Engineer: The target is an EthD domain-containing protein from Nocardioides: MFTVTFVLHEKSGSDRSEALQYWRTTHADVVRRVPGVAHYVQQHALGAPEGEPPFLGVASLSFADEAAFGVAAGSEEFAAAVADVANFADADRLPTAFTEDVVIVG

The starting minibinder is: SEVEVEVEESEDDEGNVYIRVRFRRRRGEREVERRFTFYAKKNATARRFAKTLRRFLRRAVEDEDEESIEKALVYMRFADKVFEYFANQ

Co-folded model of the target and the binder:
């Protein structure tokens, strides 16, 4: 599978609990409209060994192959999902990578 | 406010795809102009994405509303990253 992975960061002055709630509900509904998503996973940062978590969380969207990603990435639904990030996270700090899952222990 | 977007797609003799976007926004007496040039090596994924991006931007211009324009600007930053990745494939 071809995966796009985003690291999300908190907006300055925002309520973390409200941001996570928006992400799991409103934003998740926006992402559901993206064509061809085989898997969508949100990893919410619950804490850190020391201090505050260094990010809000990690989002992963997986597609059957690179071509399926290309179709999705060019869609209005995907554009809307990217634009919606600003409603709960820092859109100027959104590290992005293309990844694949390597499952060692299921 | 008034918004103009021009999108051009071209292909060179080696099959490399270029997308040029000229964006101009006027609010009152203030005008902002931005230009983007995206480059992708020819392959099925790059061409599909370029074609779809062109359609999305043209529709945003035709709608001429602030929300559609702001979405397009956010999306163009993401698209730049995607083209950069595929340019190196």
């Amino acid at each position: 599978m071809f995966t796009v992975t985003f690291v999300l960061h908190e907006k300055s002055g925002s309520d973390r609990s409200e941001a996570l709630q928006y992400w799991r509900t409103t934003h998740a509904d926006v992402v559901r409209r993206v064509p061809g998503v085989a898997h969508y996973v949100q990893q919410h940062a619950l804490g850190a060994p020391e201090g505050e978590p260094p990010f809000l969380g990690v989002a992963s969207l997986s597609f059957a192959d690179e071509a399926a990603f290309g179709v999705a990435a060019g869609s209005e639904e995907f554009a809307a999902a990217v634009a919606d990030v600003a409603n709960f996270a820092d859109a100027d700090r959104l590290p992005t990578a293309f990844t694949e899952d390597v499952v060692i222990v299921g | 406010s008034e918004v103009e977007v021009e999108v051009e797609e071209s292909e060179d003799d080696e099959g490399n795809v270029y997308i040029r976007v000229r964006f101009r926004r006027r609010r009152g007496e203030r005008e902002v102009e931005r230009r983007f040039t995206f480059y992708a090596k020819k392959n099925a994924t790059a061409r599909r994405f370029a074609k779809t991006l062109r359609r999305f931007l043209r529709r945003a211009v035709e709608d001429e509303d602030e929300e559609s324009i702001e979405k397009a600007l956010v999306y163009m930053r993401f698209a730049d990253k995607v083209f950069e990745y595929f340019a190196n494939q």

Analyst: Every structure and effect on binding here is computed, not measured in a laboratory.

Engineer: How does the binder mutation Y85V change affinity for the target?

Analyst: It probably lowers it. Y85, on the binder's second helix, rests against target F2 and F98, and the mutant has no reliable pose. Valine may be too short to reach those rings.

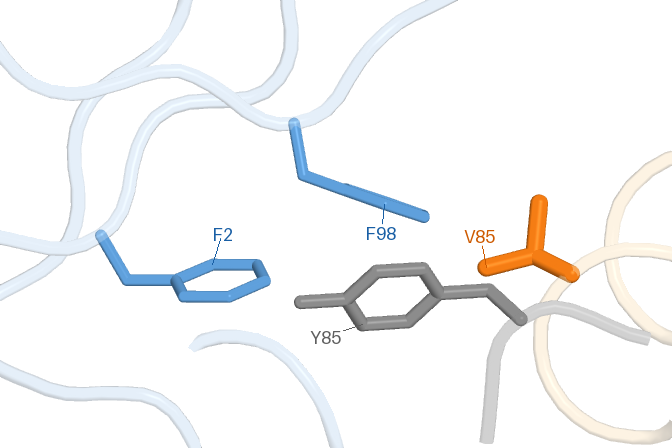
Y85V beside target F2 and F98, with the old side chain gray, the new one orange and target residues blue. Dashes in these pictures mark polar contacts in a single prediction; some don't hold up in repeat predictions, and the text doesn't count them.

Engineer: Does T45I gain or lose affinity compared with the parent, our best design so far?

Analyst: Neither; predicted affinity is about the same, so the parent stays. On the first helix, isoleucine presses on target G70, which threonine only grazes. Binder R55 gains a salt bridge to target E76, while binder V74 leaves target A83.

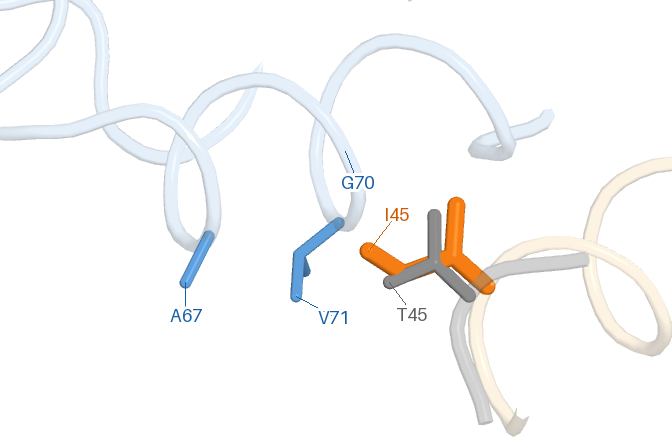
T45I beside target A67, G70 and V71.

Engineer: True or false: F78L, V82A and Y85H together weaken binding.

Analyst: True, predicted binding is far weaker. The original side chains cover target F2, F6, F69, F78, V82 and F98, and the mutant cannot be placed confidently. Shrinking all three may leave that hydrophobic patch poorly filled.

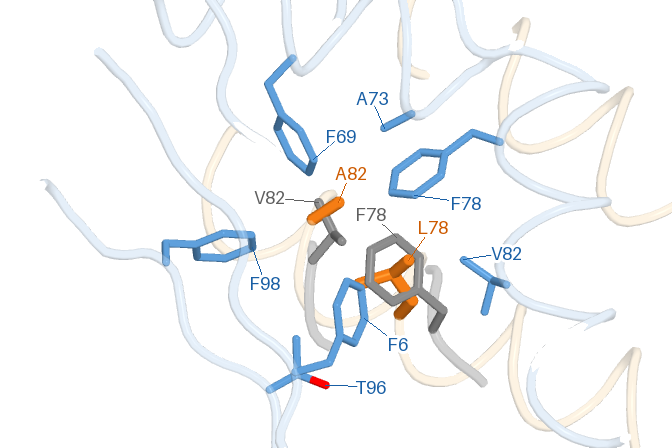
F78L and V82A near target F6, F69, F78 and V82.

Engineer: What does A79M do to affinity?

Analyst: It probably raises it, and this mutant becomes the parent. Alanine makes no steady contact from the second helix, whereas methionine reaches target A73, perhaps filling a gap. Binder T45 now hydrogen-bonds to the target's G70 backbone and binder R55 pairs with target E76, though binder F49 and T52 lose some packing.

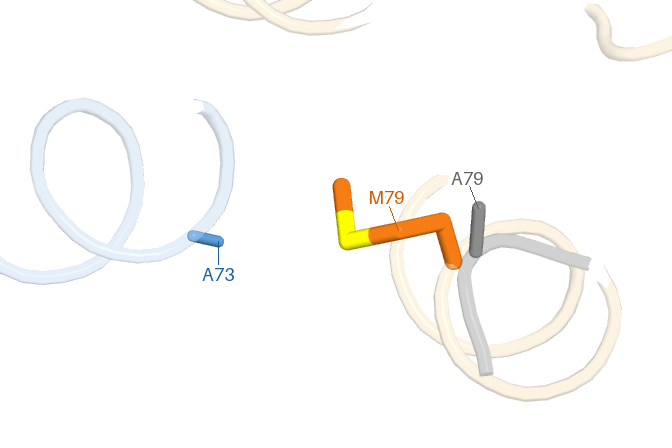
A79M beside target A73.

Engineer: Does T52R gain or lose affinity against this parent?

Analyst: It is predicted to lose a great deal. Binder T52 hydrogen-bonds to the target's G74 backbone and lies against its S75 and E76. Arginine yields no dependable pose, possibly because it is too long for such close quarters.

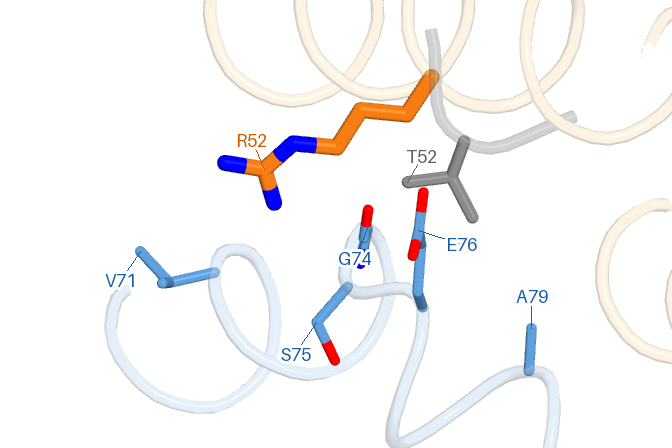
T52R near target G74, S75 and E76.

Engineer: True or false: F56E weakens binding.

Analyst: True, and sharply, in the prediction. Binder F56, on the first helix, only brushes target A83, yet the mutant has no settled pose. That light contact does not explain so large a loss.

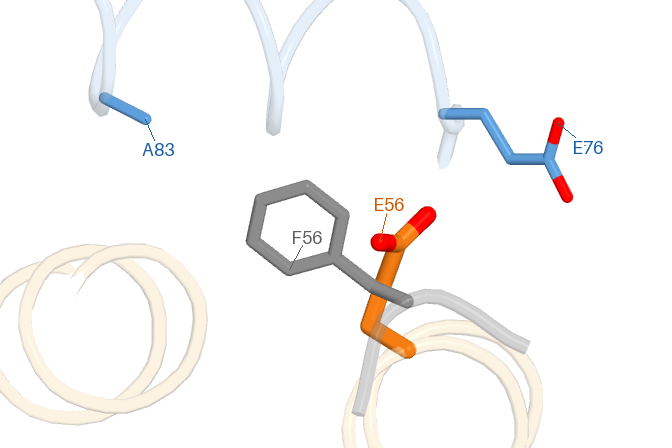
F56E near target E76 and A83.

Engineer: How does F78Y change affinity?

Analyst: It probably lowers it greatly. Both rings touch target F6, F78, V82 and T96, though binder T45 loses its hydrogen bond in the mutant. The likely cost is burying a polar hydroxyl in a mostly hydrophobic pocket.

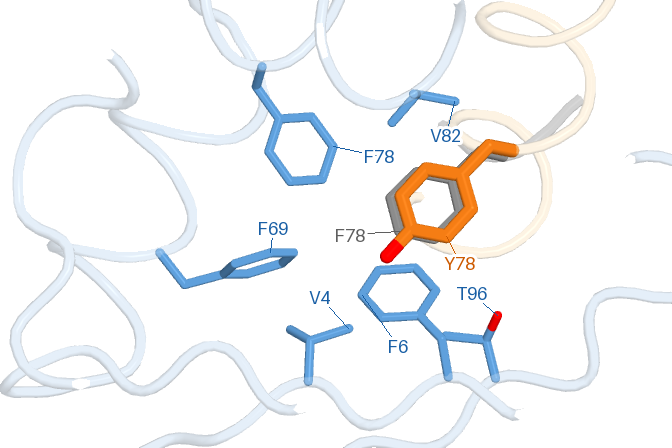
F78Y among target F6, F78, V82 and T96.

Engineer: Does V82A alone gain or lose affinity?

Analyst: It loses predicted affinity. Valine sits against target F69, while alanine merely skims target F98, suggesting that the bulk matters. Binder F49 and T52 regain some packing, but binder M79 leaves target A73 and binder T45 loses its hydrogen bond.

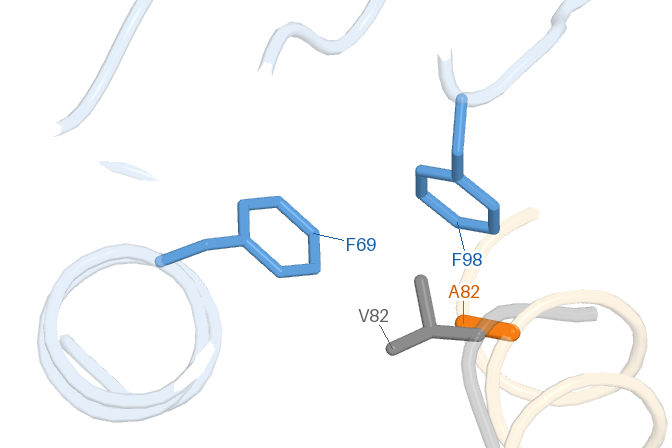
V82A beside target F69 and F98.

Engineer: True or false: M79W makes a weaker binder.

Analyst: True, it is expected to be far weaker. Methionine fits against target A73, but tryptophan gives no trustworthy pose. The space seems to suit a flexible chain better than either small alanine or a bulky, rigid ring.

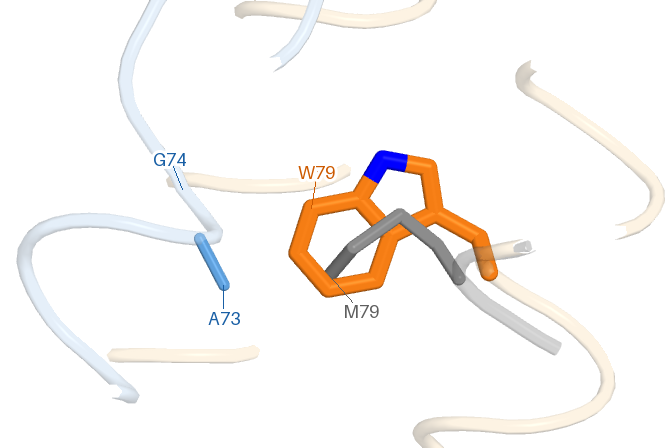
M79W beside target A73 and G74.

Engineer: How do F49L, Y75R and V82Q together change affinity?

Analyst: They probably lower it severely, and no convincing pose emerges. In the parent, F49 grazes target G74, Y75 hydrogen-bonds to the target's A73 backbone and touches its A79, and binder V82 meets target F69. Added charge and polarity may suit this surface badly, but no single mutation can be blamed.

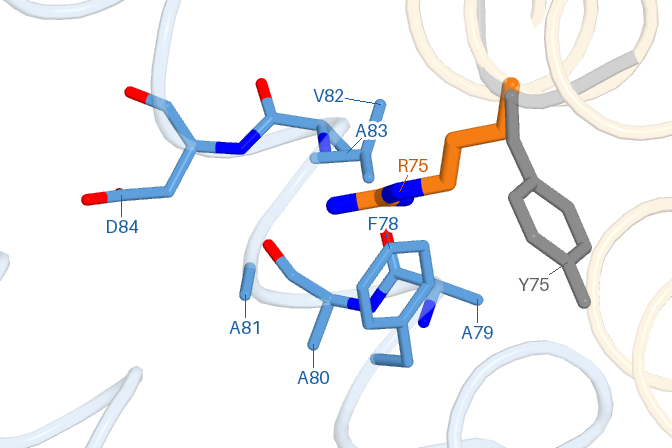
Y75R near target F78, A79, V82 and A83.

Engineer: Does the mutant with F23Y, E62A and F78V gain or lose affinity?

Analyst: It gains predicted affinity, and all three mutations carry forward. Binder positions 23 and 62 make no steady contact before or after. Valine keeps target F6, F78 and V82 but releases T96. Binder Y75 now reaches target F78, and binder K71 meets target A86 and N87. A compact hydrophobe may let the helix settle better, though its share is not isolated.

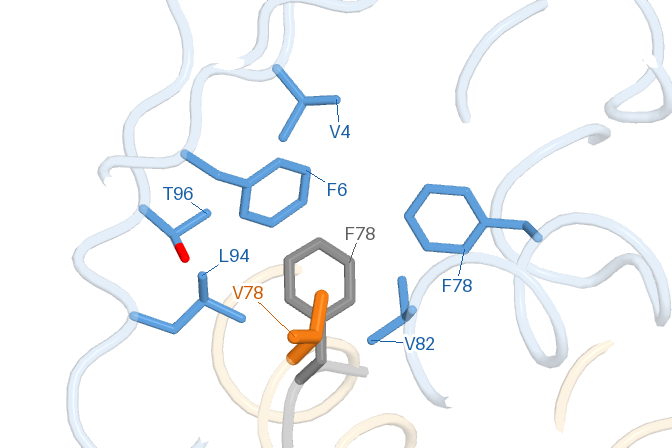
F78V among target F6, F78, V82 and T96.

Engineer: True or false: combining F56E, E70S and K81A weakens binding.

Analyst: True, modelled binding falls steeply. In this parent, F56 lies on target A79 and A83, and K81 hydrogen-bonds to target T96 and the L94 backbone. Their replacements hardly reach the target, and binder S70 adds only a faint touch on target A91. Lost packing and lost hydrogen bonds could both contribute.

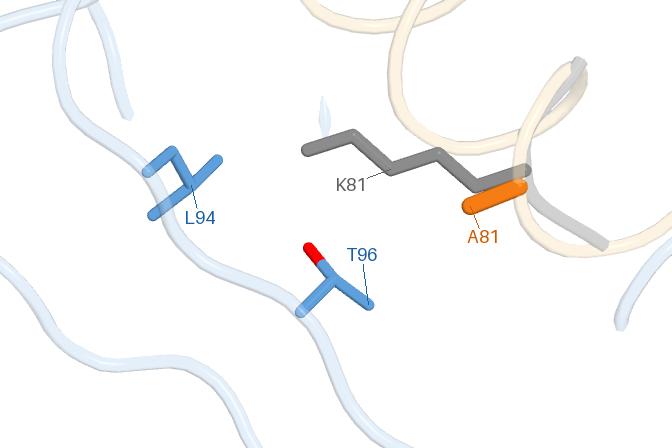
K81A beside target L94 and T96.

Engineer: What do F49L, R59K and K81A do to affinity?

Analyst: They probably reduce it greatly. Leucine gains contact with target A73, but lysine fails to keep binder R59's salt bridge to target E76, and K81A again removes the bonds to target L94 and T96. Binder Y75 also loses its hydrogen bond. These polar losses plausibly outweigh the gains.

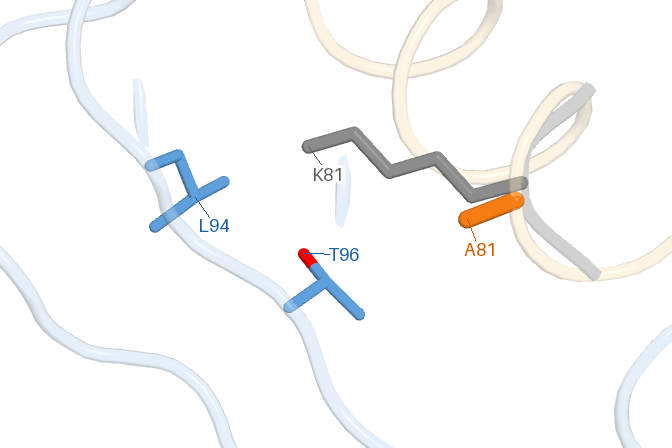
K81A with target L94 and T96.

Engineer: Do E64G, V74A and R77Q together gain or lose affinity?

Analyst: They gain it in the prediction, giving a new parent. Binder loop position 64 stays out of contact. Alanine loosens valine's packing on target V82 and A91, and glutamine trades a salt bridge with target D92 for a hydrogen bond to the A91 backbone. Binder F49 settles onto target G70, A73 and G74, so a shifted fit may explain the gain.

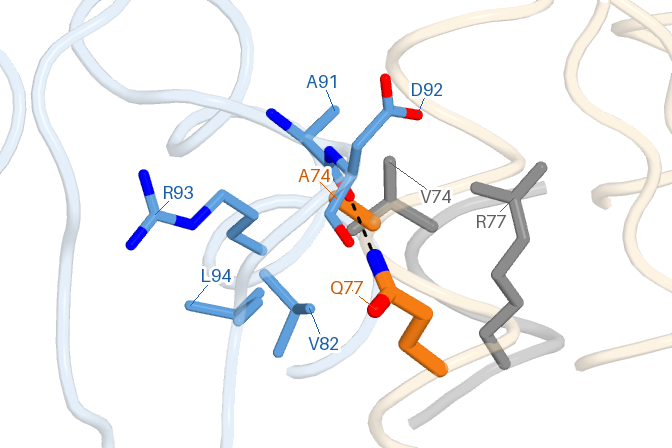
V74A and R77Q near target V82, A91, D92 and L94.

Engineer: True or false: F56E alone weakens this parent.

Analyst: True, computed binding is far weaker, with no reliable pose. The ring covers target A79 and A83, small nonpolar residues that presumably cannot compensate a carboxylate for the water it sheds.

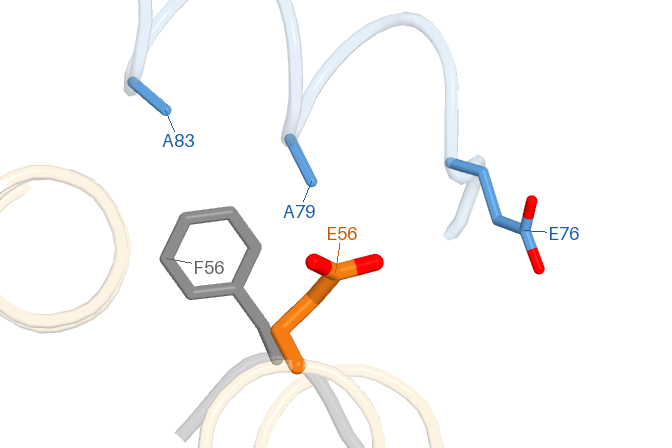
F56E near target E76, A79 and A83.

Engineer: How do R55K, F56Y and V82A change affinity?

Analyst: They probably lower it drastically, leaving the pose uncertain. In the parent, these positions supply a salt bridge to target E76 and packing on target A79, A83, F69 and F98. V82A is unfavorable alone in an earlier parent, but the effects cannot be separated here.

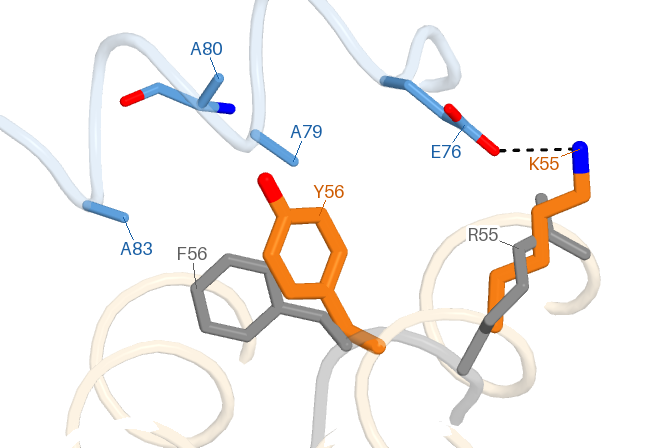
F56Y and R55K near target E76, A79 and A83.

Engineer: Does V5M gain or lose affinity?

Analyst: It is predicted to gain, and it is kept. Neither residue makes steady target contact from the binder's first strand. Binder R34 gains a salt bridge to target D92 and binder A74 closes onto target A91, so the effect appears indirect.

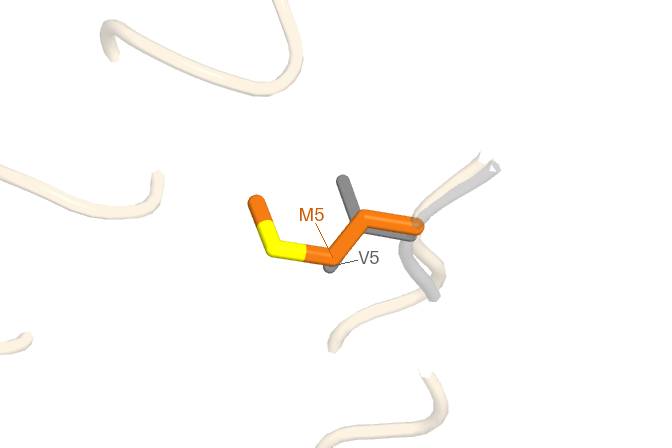
V5M, with no target residue close enough to draw.

Engineer: Which design is best overall?

Analyst: The one carrying V5M, F23Y, E62A, E64G, V74A, R77Q, F78V and A79M, which has a confidently modelled interface and far better predicted binding than the start: SEVEMEVEESEDDEGNVYIRVRYRRRRGEREVERRFTFYAKKNATARRFAKTLRRFLRRAVADGDEESIEKALAYMQVMDKVFEYFANQ

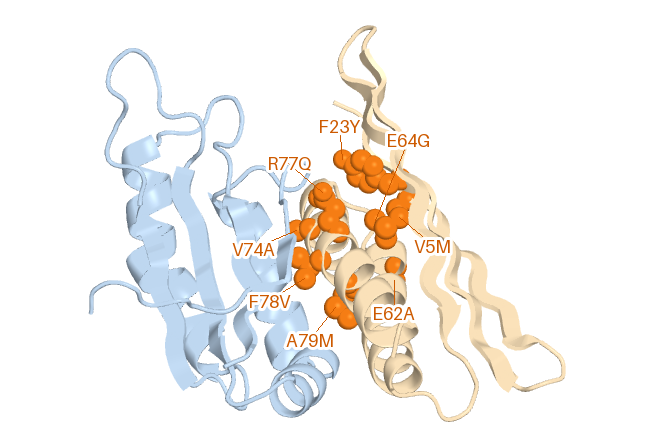
The final complex, with the target pale blue, the binder pale orange and side chains that differ from the start as orange spheres.

Engineer: What does this target want from a binder?

Analyst: The predictions favor a hydrophobic second helix against the target's phenylalanines, with compact valines at binder positions 78 and 82, flexible methionine at 79 and aromatic tyrosine at 85. On the first helix, they favor small threonine at 52 beside target G74, and phenylalanine at 56 over target A79 and A83.

Polar contacts surround that core, though none is tested alone: binder R55 and R59 pair with target E76, binder R25 and R34 with target D92, and binder Q77 with the target's A91 backbone. Binder K81, beside target T96, also looks worth keeping. The predictions disfavor glutamate at binder position 56, tyrosine at 78, oversized side chains at 52 or 79, and smaller ones at 82 or 85.